Swaps in a minibinder against Microcystis flagellar assembly protein H

A histidine, the only one in the target sequence, lay at the edge of a largely helical site of leucines, valines and glutamates on flagellar assembly protein H from Microcystis. A 65-residue, three-helix minibinder was modelled against this site. All structures and outcomes here were computed, and none was measured.

Target: MFGLSDLKQTRVYQEALAEGEERGLERGLERGLERGLERGLEQGLQEGERLVVENLLRVRFGELDSQIQAIISRILQLPPEEFTPLLLHCSKQELLKRFPPEKSPGN

Starting binder: MSPEERADLQVLLAAGRMLGALVKNGMSEEDFEVIMDVAIALVSSPRTAREIRRLFREAVERRRR

A model of the two together, with the target as the first chain:
């Protein structure tokens, strides 16, 4: 399965690990440094996904109006297997229908 | 690592997960190219852009199998 383990094999990932070790922030404990980098990347994954999703929608729809901006966090709650086809193939109206607004006060 | 390197890694990881999703769903090569192009436009480093292109090629190759 193409996933995080494949990304860890990339030169950019491996060089980031080596750079962290070379800079010596967690000197003497290679295992600790590797874990610190992995946690940082996992915590930042949604930030990267948001950037990509926002720009993909901007390419498709031109402008990100308030309706679309309001649902991006909802889209990101899905796993990539579910949200990626939606972002590529659903119209703006279909996306808004699938992710109805949650702004209503009360129940 | 620098803030730029961190941002580039975040985009690389996100692109990789989305490309993996396209492989699993059997999507078109055009769909893979859209993800690649957006991710490349977001990164600061030419080196990271090259790695995104490698991920794209690997994803397309896995789909064809």
């Amino acid at each position: 399965m193409f996933g995080l383990s494949d990304l860890k094999q990339t030169r950019v990932y491996q060089e980031a690990l080596a750079e962290g070790e070379e800079r010596g922030l967690e000197r003497g404990l290679e295992r600790g440094l590797e874990r610190g980098l992995e946690r940082g990347l996992e915590q930042g994954l949604q930030e990267g996904e948001r950037l990509v999703v926002e720009n993909l929608l901007r390419v498709r729809f031109g402008e990100l109006d308030s309706q679309i901006q309001a649902i991006i966090s909802r889209i990101l709650q899905l796993p990539p297997e579910e949200f990626t086809p939606l972002l590529l193939h659903c119209s703006k109206q279909e996306l808004l229908k699938r992710f109805p607004p949650e702004k209503s006060p009360g129940n | 690592m620098s803030p730029e390197e961190r941002a580039d890694l975040q985009v690389l990881l996100a692109a990789g997960r989305m490309l993996g999703a396209l492989v699993k769903n059997g999507m078109s090569e055009e769909d893979f190219e859209v993800i690649m192009d957006v991710a490349i436009a977001l990164v600061s480093s030419p080196r990271t852009a090259r790695e995104i292109r490698r991920l794209f090629r690997e994803a397309v190759e896995r789909r064809r199998r």

Each trial made one or two swaps in the template, the best binder up to that point, and was compared with it.

1. The predicted outcome of R17->M with L55->F was a loss of binding. On helix 1, R17 had lain against target L45 and P80 and formed a salt bridge with E49, while L55 on helix 3 had touched target F2. Methionine cannot form that bridge, but the variant had no reliable pose to show which swap mattered.

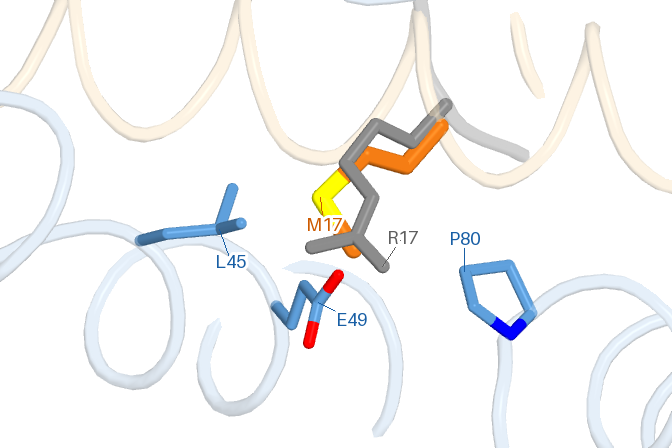
R17->M overlaid on the template pose near target L45, E49 and P80, with the old side chain gray, the new one orange and target residues blue. Throughout, dashed lines are the polar contacts of just the one model drawn; a bond that most other predictions lack is treated as absent in the text.

2. The binder bearing A14->Y was predicted to engage the target far less tightly than the template. A14, on helix 1, had rested on target G48 and E49. Glycine lets a neighbouring helix come very close, so there was probably no room for a ring, and no dependable pose emerged.

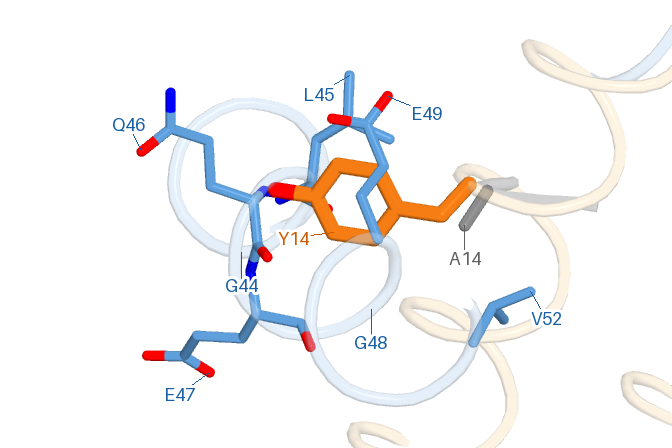
A14->Y overlaid near target G48 and E49.

3. The variant with L22->N and D31->L showed much weaker predicted binding. L22 had covered target T84 and L88, and D31 on helix 2 had met target L88 and hydrogen-bonded to H89. The pose became uncertain. Either a polar group on the hydrophobic patch or the loss of a hydrogen-bond acceptor could have been responsible.

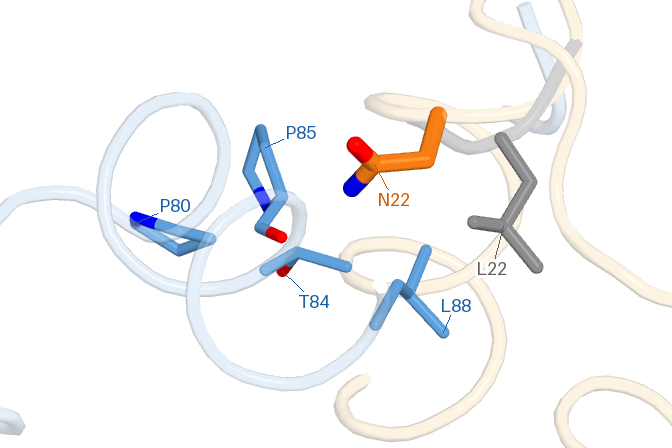
L22->N near target T84, P85 and L88.

4. In our computational screen, A7->S with R17->A was predicted to strengthen binding, and the pair entered the template. Position 7 went from no steady contact to brushing target L51. A17 only grazed target L45, E49 and P80, giving up the salt bridge. That bridge was evidently dispensable, though these contacts did not explain the gain and neither swap was tested alone.

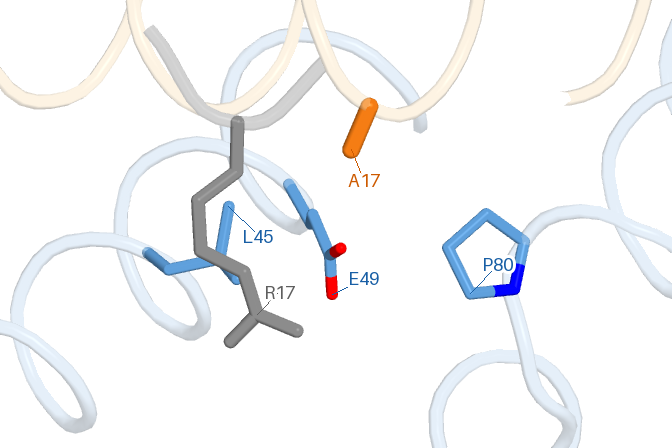
R17->A near target L45, E49 and P80.

5. The modelled outcome of I35->Y was a large loss of binding. I35, on helix 2, had only lightly touched target L56, T84 and L88, yet tyrosine left the complex without a trustworthy pose. Light contact apparently did not mean space for a ring.

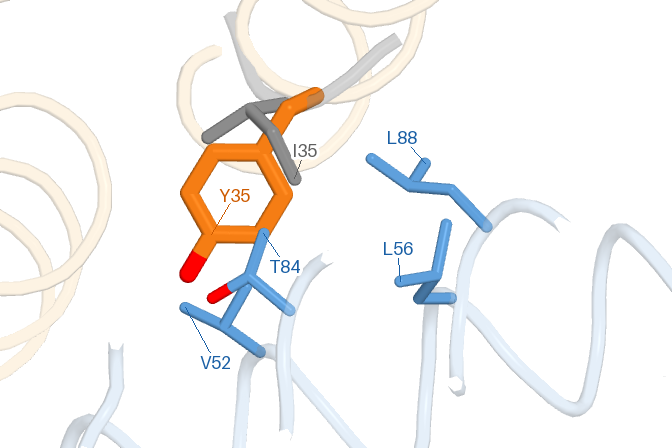
I35->Y overlaid near target L56, T84 and L88.

6. With N25->D and L42->H, the binder was expected to hold the target far less tightly. N25 had hydrogen-bonded to the backbone of target E81, and L42 on helix 2 had nestled against target L51, V52 and N55. Placement became unreliable. Aspartate may have been repelled by the glutamate, or histidine may have been too polar for leucine's site.

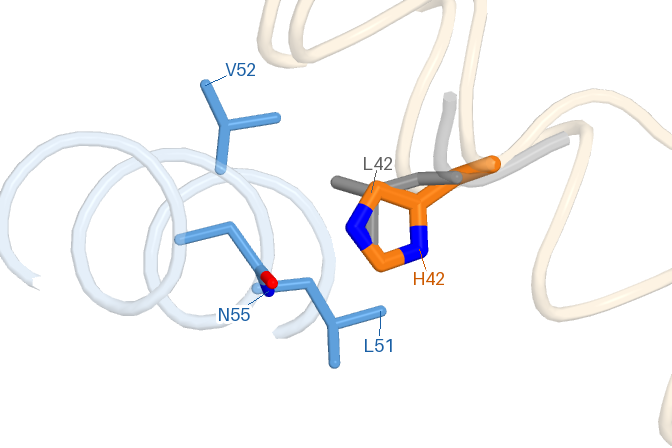
L42->H overlaid near target L51, V52 and N55.

7. The Q10->N, L13->M variant showed sharply reduced binding in the model. On helix 1, Q10 had lain on target G44 and hydrogen-bonded to E47, while L13 had skimmed target L41 and L45. Both swaps were chemically mild, and without a credible pose the loss went unexplained.

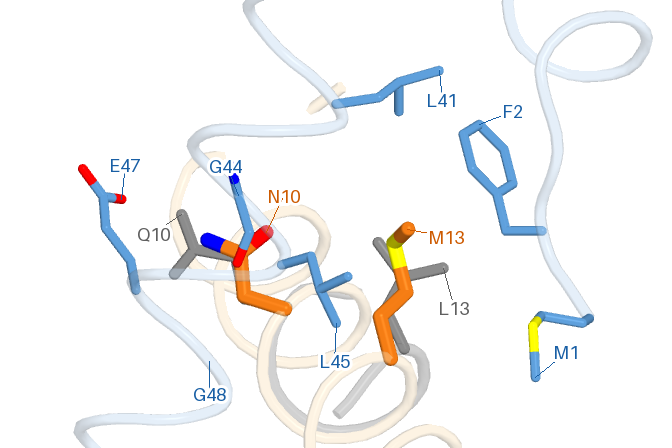
Q10->N and L13->M overlaid near target L41, G44, L45 and E47.

8. D31->E with I35->S was predicted to weaken binding greatly, and no firm pose was found. Glutamate's extra length may have displaced the acid that bonded to target H89. Serine also removed hydrophobic bulk near target L56, T84 and L88.

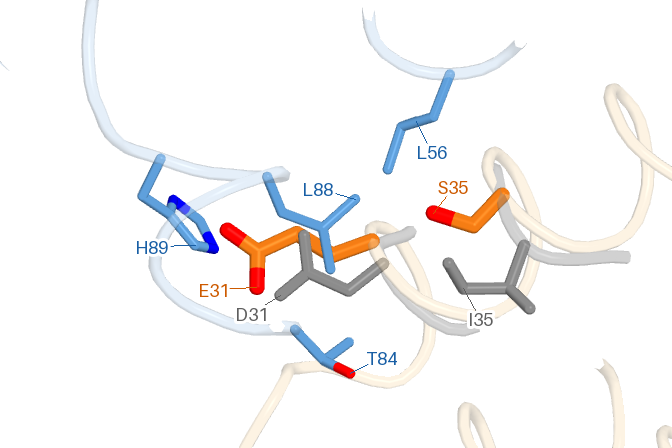
D31->E and I35->S overlaid near target L56, T84, L88 and H89.

9. The computed outcome of A14->G with A17->E was a steep loss of binding, with no well-defined pose. Glycine removed the methyl that had sat on target G48 and E49 and may have loosened helix 1. Glutamate at 17 would have brought like charge close to target E49.

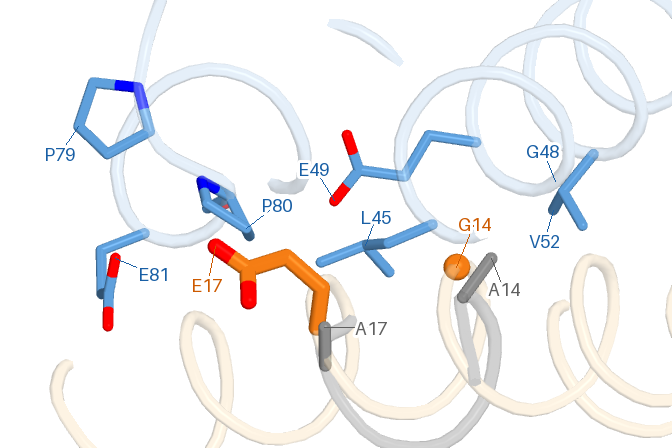
A14->G and A17->E overlaid near target G48, E49 and P80.

10. The binder bearing A21->W was predicted to grip far less tightly than the template. A21, on helix 1, had fitted against target P80 and E81. The variant could not be placed with confidence, probably because the indole was too large for that gap.

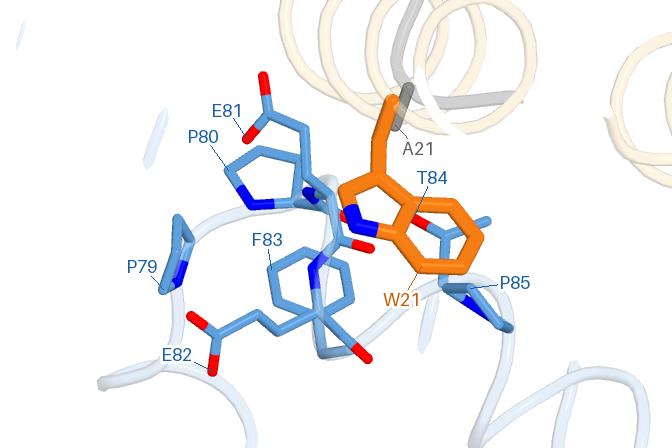
A21->W overlaid near target P80, E81 and T84.

11. The M18->N, D31->Q variant showed greatly reduced predicted binding and an unresolved pose. M18 had reached from helix 1 to target V52, F83 and T84, a mostly nonpolar surface that a short amide would likely cover poorly. Glutamine also removed the charge beside target H89. All three losing variants at 31 carried a second swap, so the need for aspartate remained uncertain.

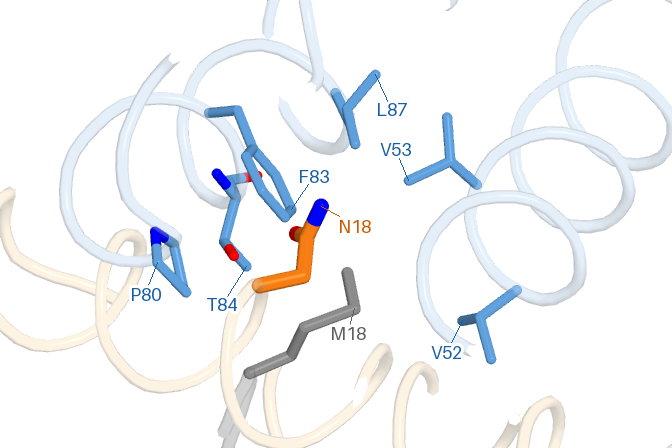
M18->N overlaid near target V52, F83 and T84.

12. In the screen, V11->F with K24->D was predicted to weaken binding severely. On helix 1, V11 had just grazed target G48, L51 and V52, and K24 had formed a salt bridge with target E81. No convincing pose remained. Crowding by the ring and repulsion between the acids were both plausible causes.

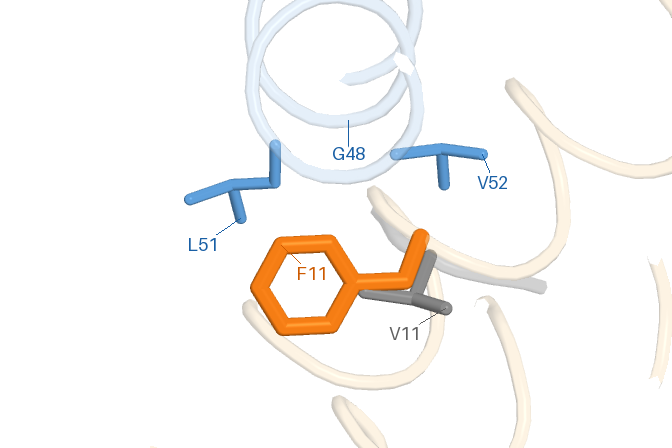
V11->F overlaid near target G48, L51 and V52.

13. The predicted outcome of V38->I was a loss of binding. From helix 2, isoleucine kept valine's contacts with target V52, N55 and L56 and also reached V59. The contacts did not account for the loss, though the extra carbon may have strained a snug fit.

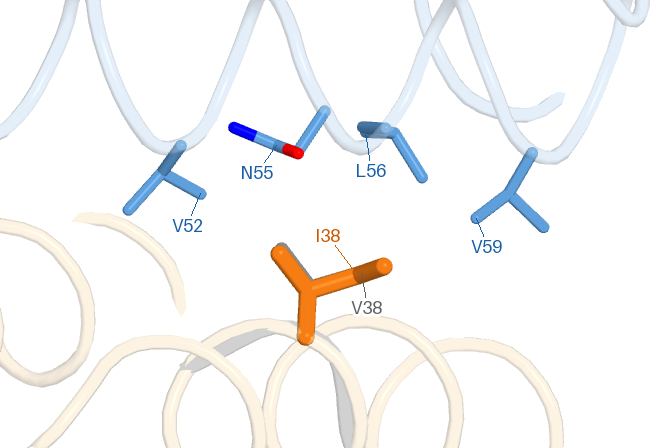
V38->I near target V52, N55, L56 and V59, with the old binder overlaid on the new pose.

14. The binder bearing Q10->N and M27->Q was predicted to engage the target far more tightly, and it became the template. N10 kept the contact with target G44 and the hydrogen bond to E47. In the loop after helix 1, Q27 only brushed target P85 and H89, where methionine had rested, and the backbone of binder V38 gained a hydrogen bond to target N55. The binder may have reseated, but neither swap could be credited alone. Asparagine's tolerance here cast suspicion on L13->M in trial 7.

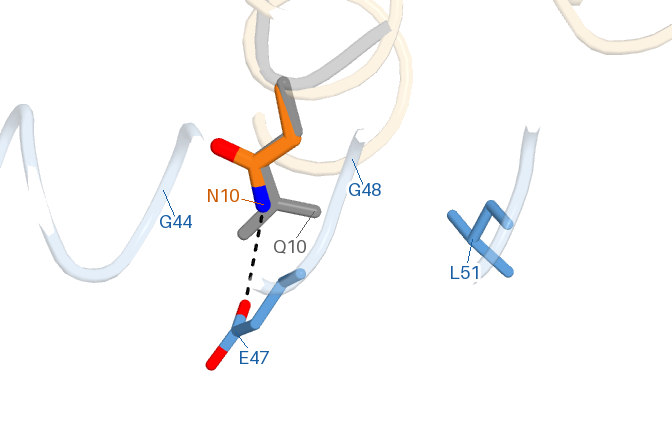
Q10->N near target G44 and E47.

15. The L13->R, I35->A variant showed much poorer modelled binding. R13 kept target L41 but lost L45, and A35 no longer reached target L88. Binder M18 also slipped off target F83 and T84, and binder L22 off target L88, suggesting that the damage spread through the hydrophobic interface.

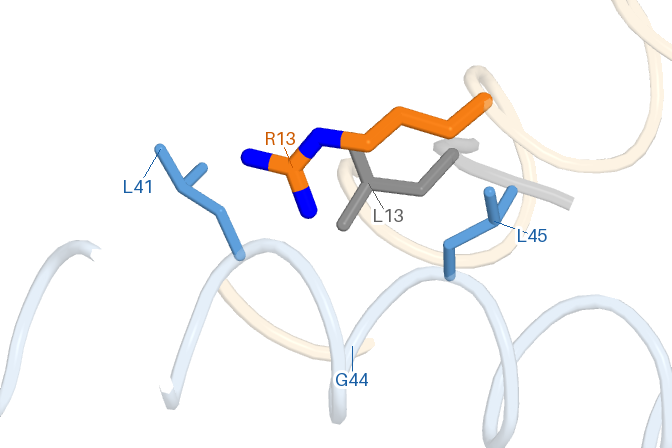
L13->R near target L41, G44 and L45.

16. A21->G was predicted to strengthen binding and was carried into the template. Alanine had pressed on target P80 and E81, whereas glycine scarcely met E81. Binder L9 gained target V12 and binder L22 gained target P85, although binder K24 stopped packing against E81 and binder R47 came near the like-charged target R11. Together with the tryptophan result, this suggested that less bulk at 21 let helix 1 settle better.

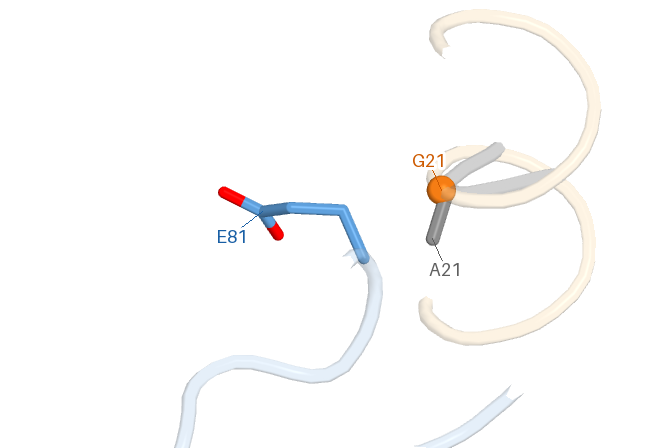
A21->G near target E81, with the old binder overlaid on the new pose.

17. The computed outcome of R47->E with R54->Q, both on helix 3, was no real change in binding, so the template stood. R47 had formed a salt bridge with target E15 while lying against target R11. Glutamate made no steady contact, nor did either residue at 54. Binder D31 gained packing with target H89, and binder E58 lost target F2. Losing an attraction and a repulsion together may have cancelled out.

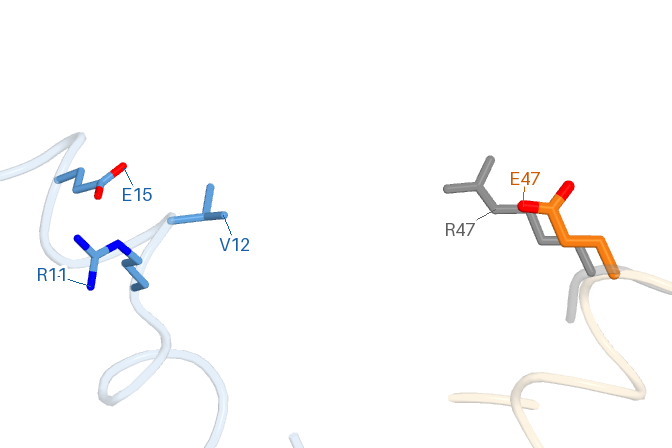
R47->E near target R11, V12 and E15.

18. The binder bearing L13->I was expected to bind far less tightly than the template. Leucine had spanned target L7, L41 and L45, and isoleucine lost L41. The two are isomers, so the result pointed to shape, with branching nearer the backbone probably spoiling the fit.

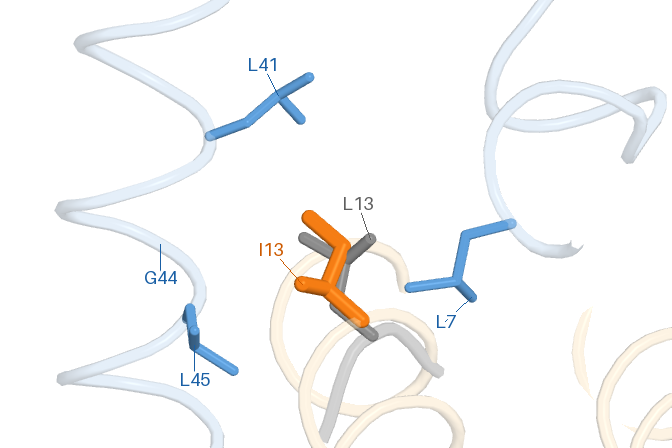
L13->I near target L7, L41 and L45.

19. The L13->Y, L19->F variant showed reduced predicted binding. On helix 1, Y13 touched target L7 and L41 but not L45, and F19 lost leucine's contact with target F2. Binder L22 left target P85 and L88, while binder K24 regained packing on target E81. As with arginine and isoleucine, the new residue at 13 missed part of the target's leucine cluster.

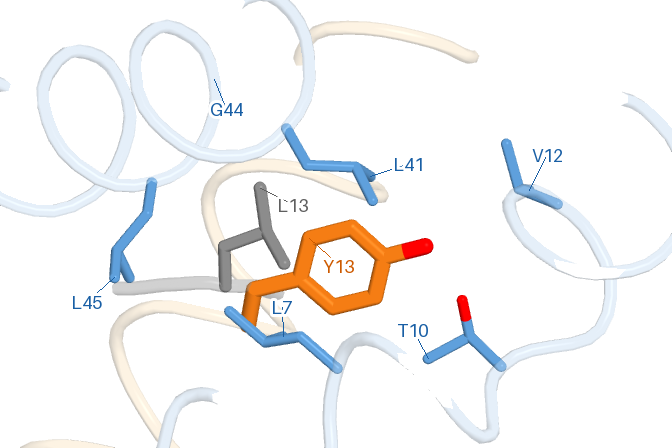
L13->Y near target L7, L41 and L45.

The best design overall came from trial 16 and carried A7->S, Q10->N, R17->A, A21->G and M27->Q. Its modelled interface was confident, and its predicted binding was far better than the starting binder's.

Final binder: MSPEERSDLNVLLAAGAMLGGLVKNGQSEEDFEVIMDVAIALVSSPRTAREIRRLFREAVERRRR

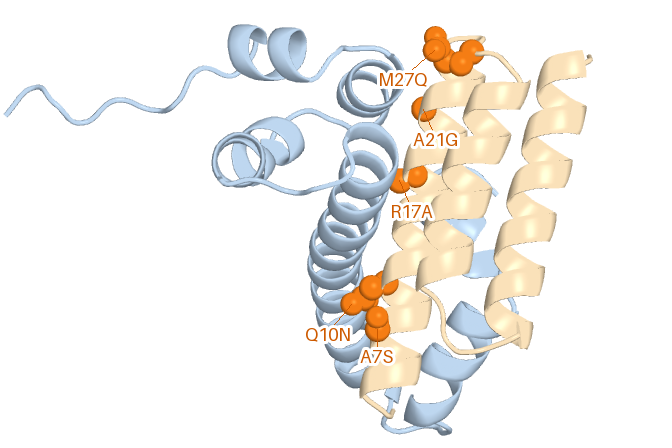
The final complex, with the target pale blue, the binder pale orange and side chains that differ from the start as orange spheres.

The predictions favored a close-fitting hydrophobic face on helices 1 and 2. Binder position 13 did best as leucine, spanning target L7, L41 and L45, and position 38 as valine, against target V52, N55 and L56. Binder M18, L22, I35 and L42 covered the surface from target L51 and V52 to F83, T84 and L88. Polar replacements there fared badly, though always alongside another swap.

Small residues were favored where helix 1 ran close to the target: alanine at 14 over target G48, alanine at 17 by target P80, and glycine at 21 by target E81. Polar partners completed the interface, with binder N10 meeting target E47, binder K24 and N25 meeting target E81, and binder D31 meeting target H89. Glutamine at loop position 27 accompanied the largest predicted gain, while binder R47 appeared replaceable.

The models argued against large rings at 14, 21 and 35, and against even conservative swaps at 13 and 38. Less certainly, they also disfavored new acids facing target E49 or E81.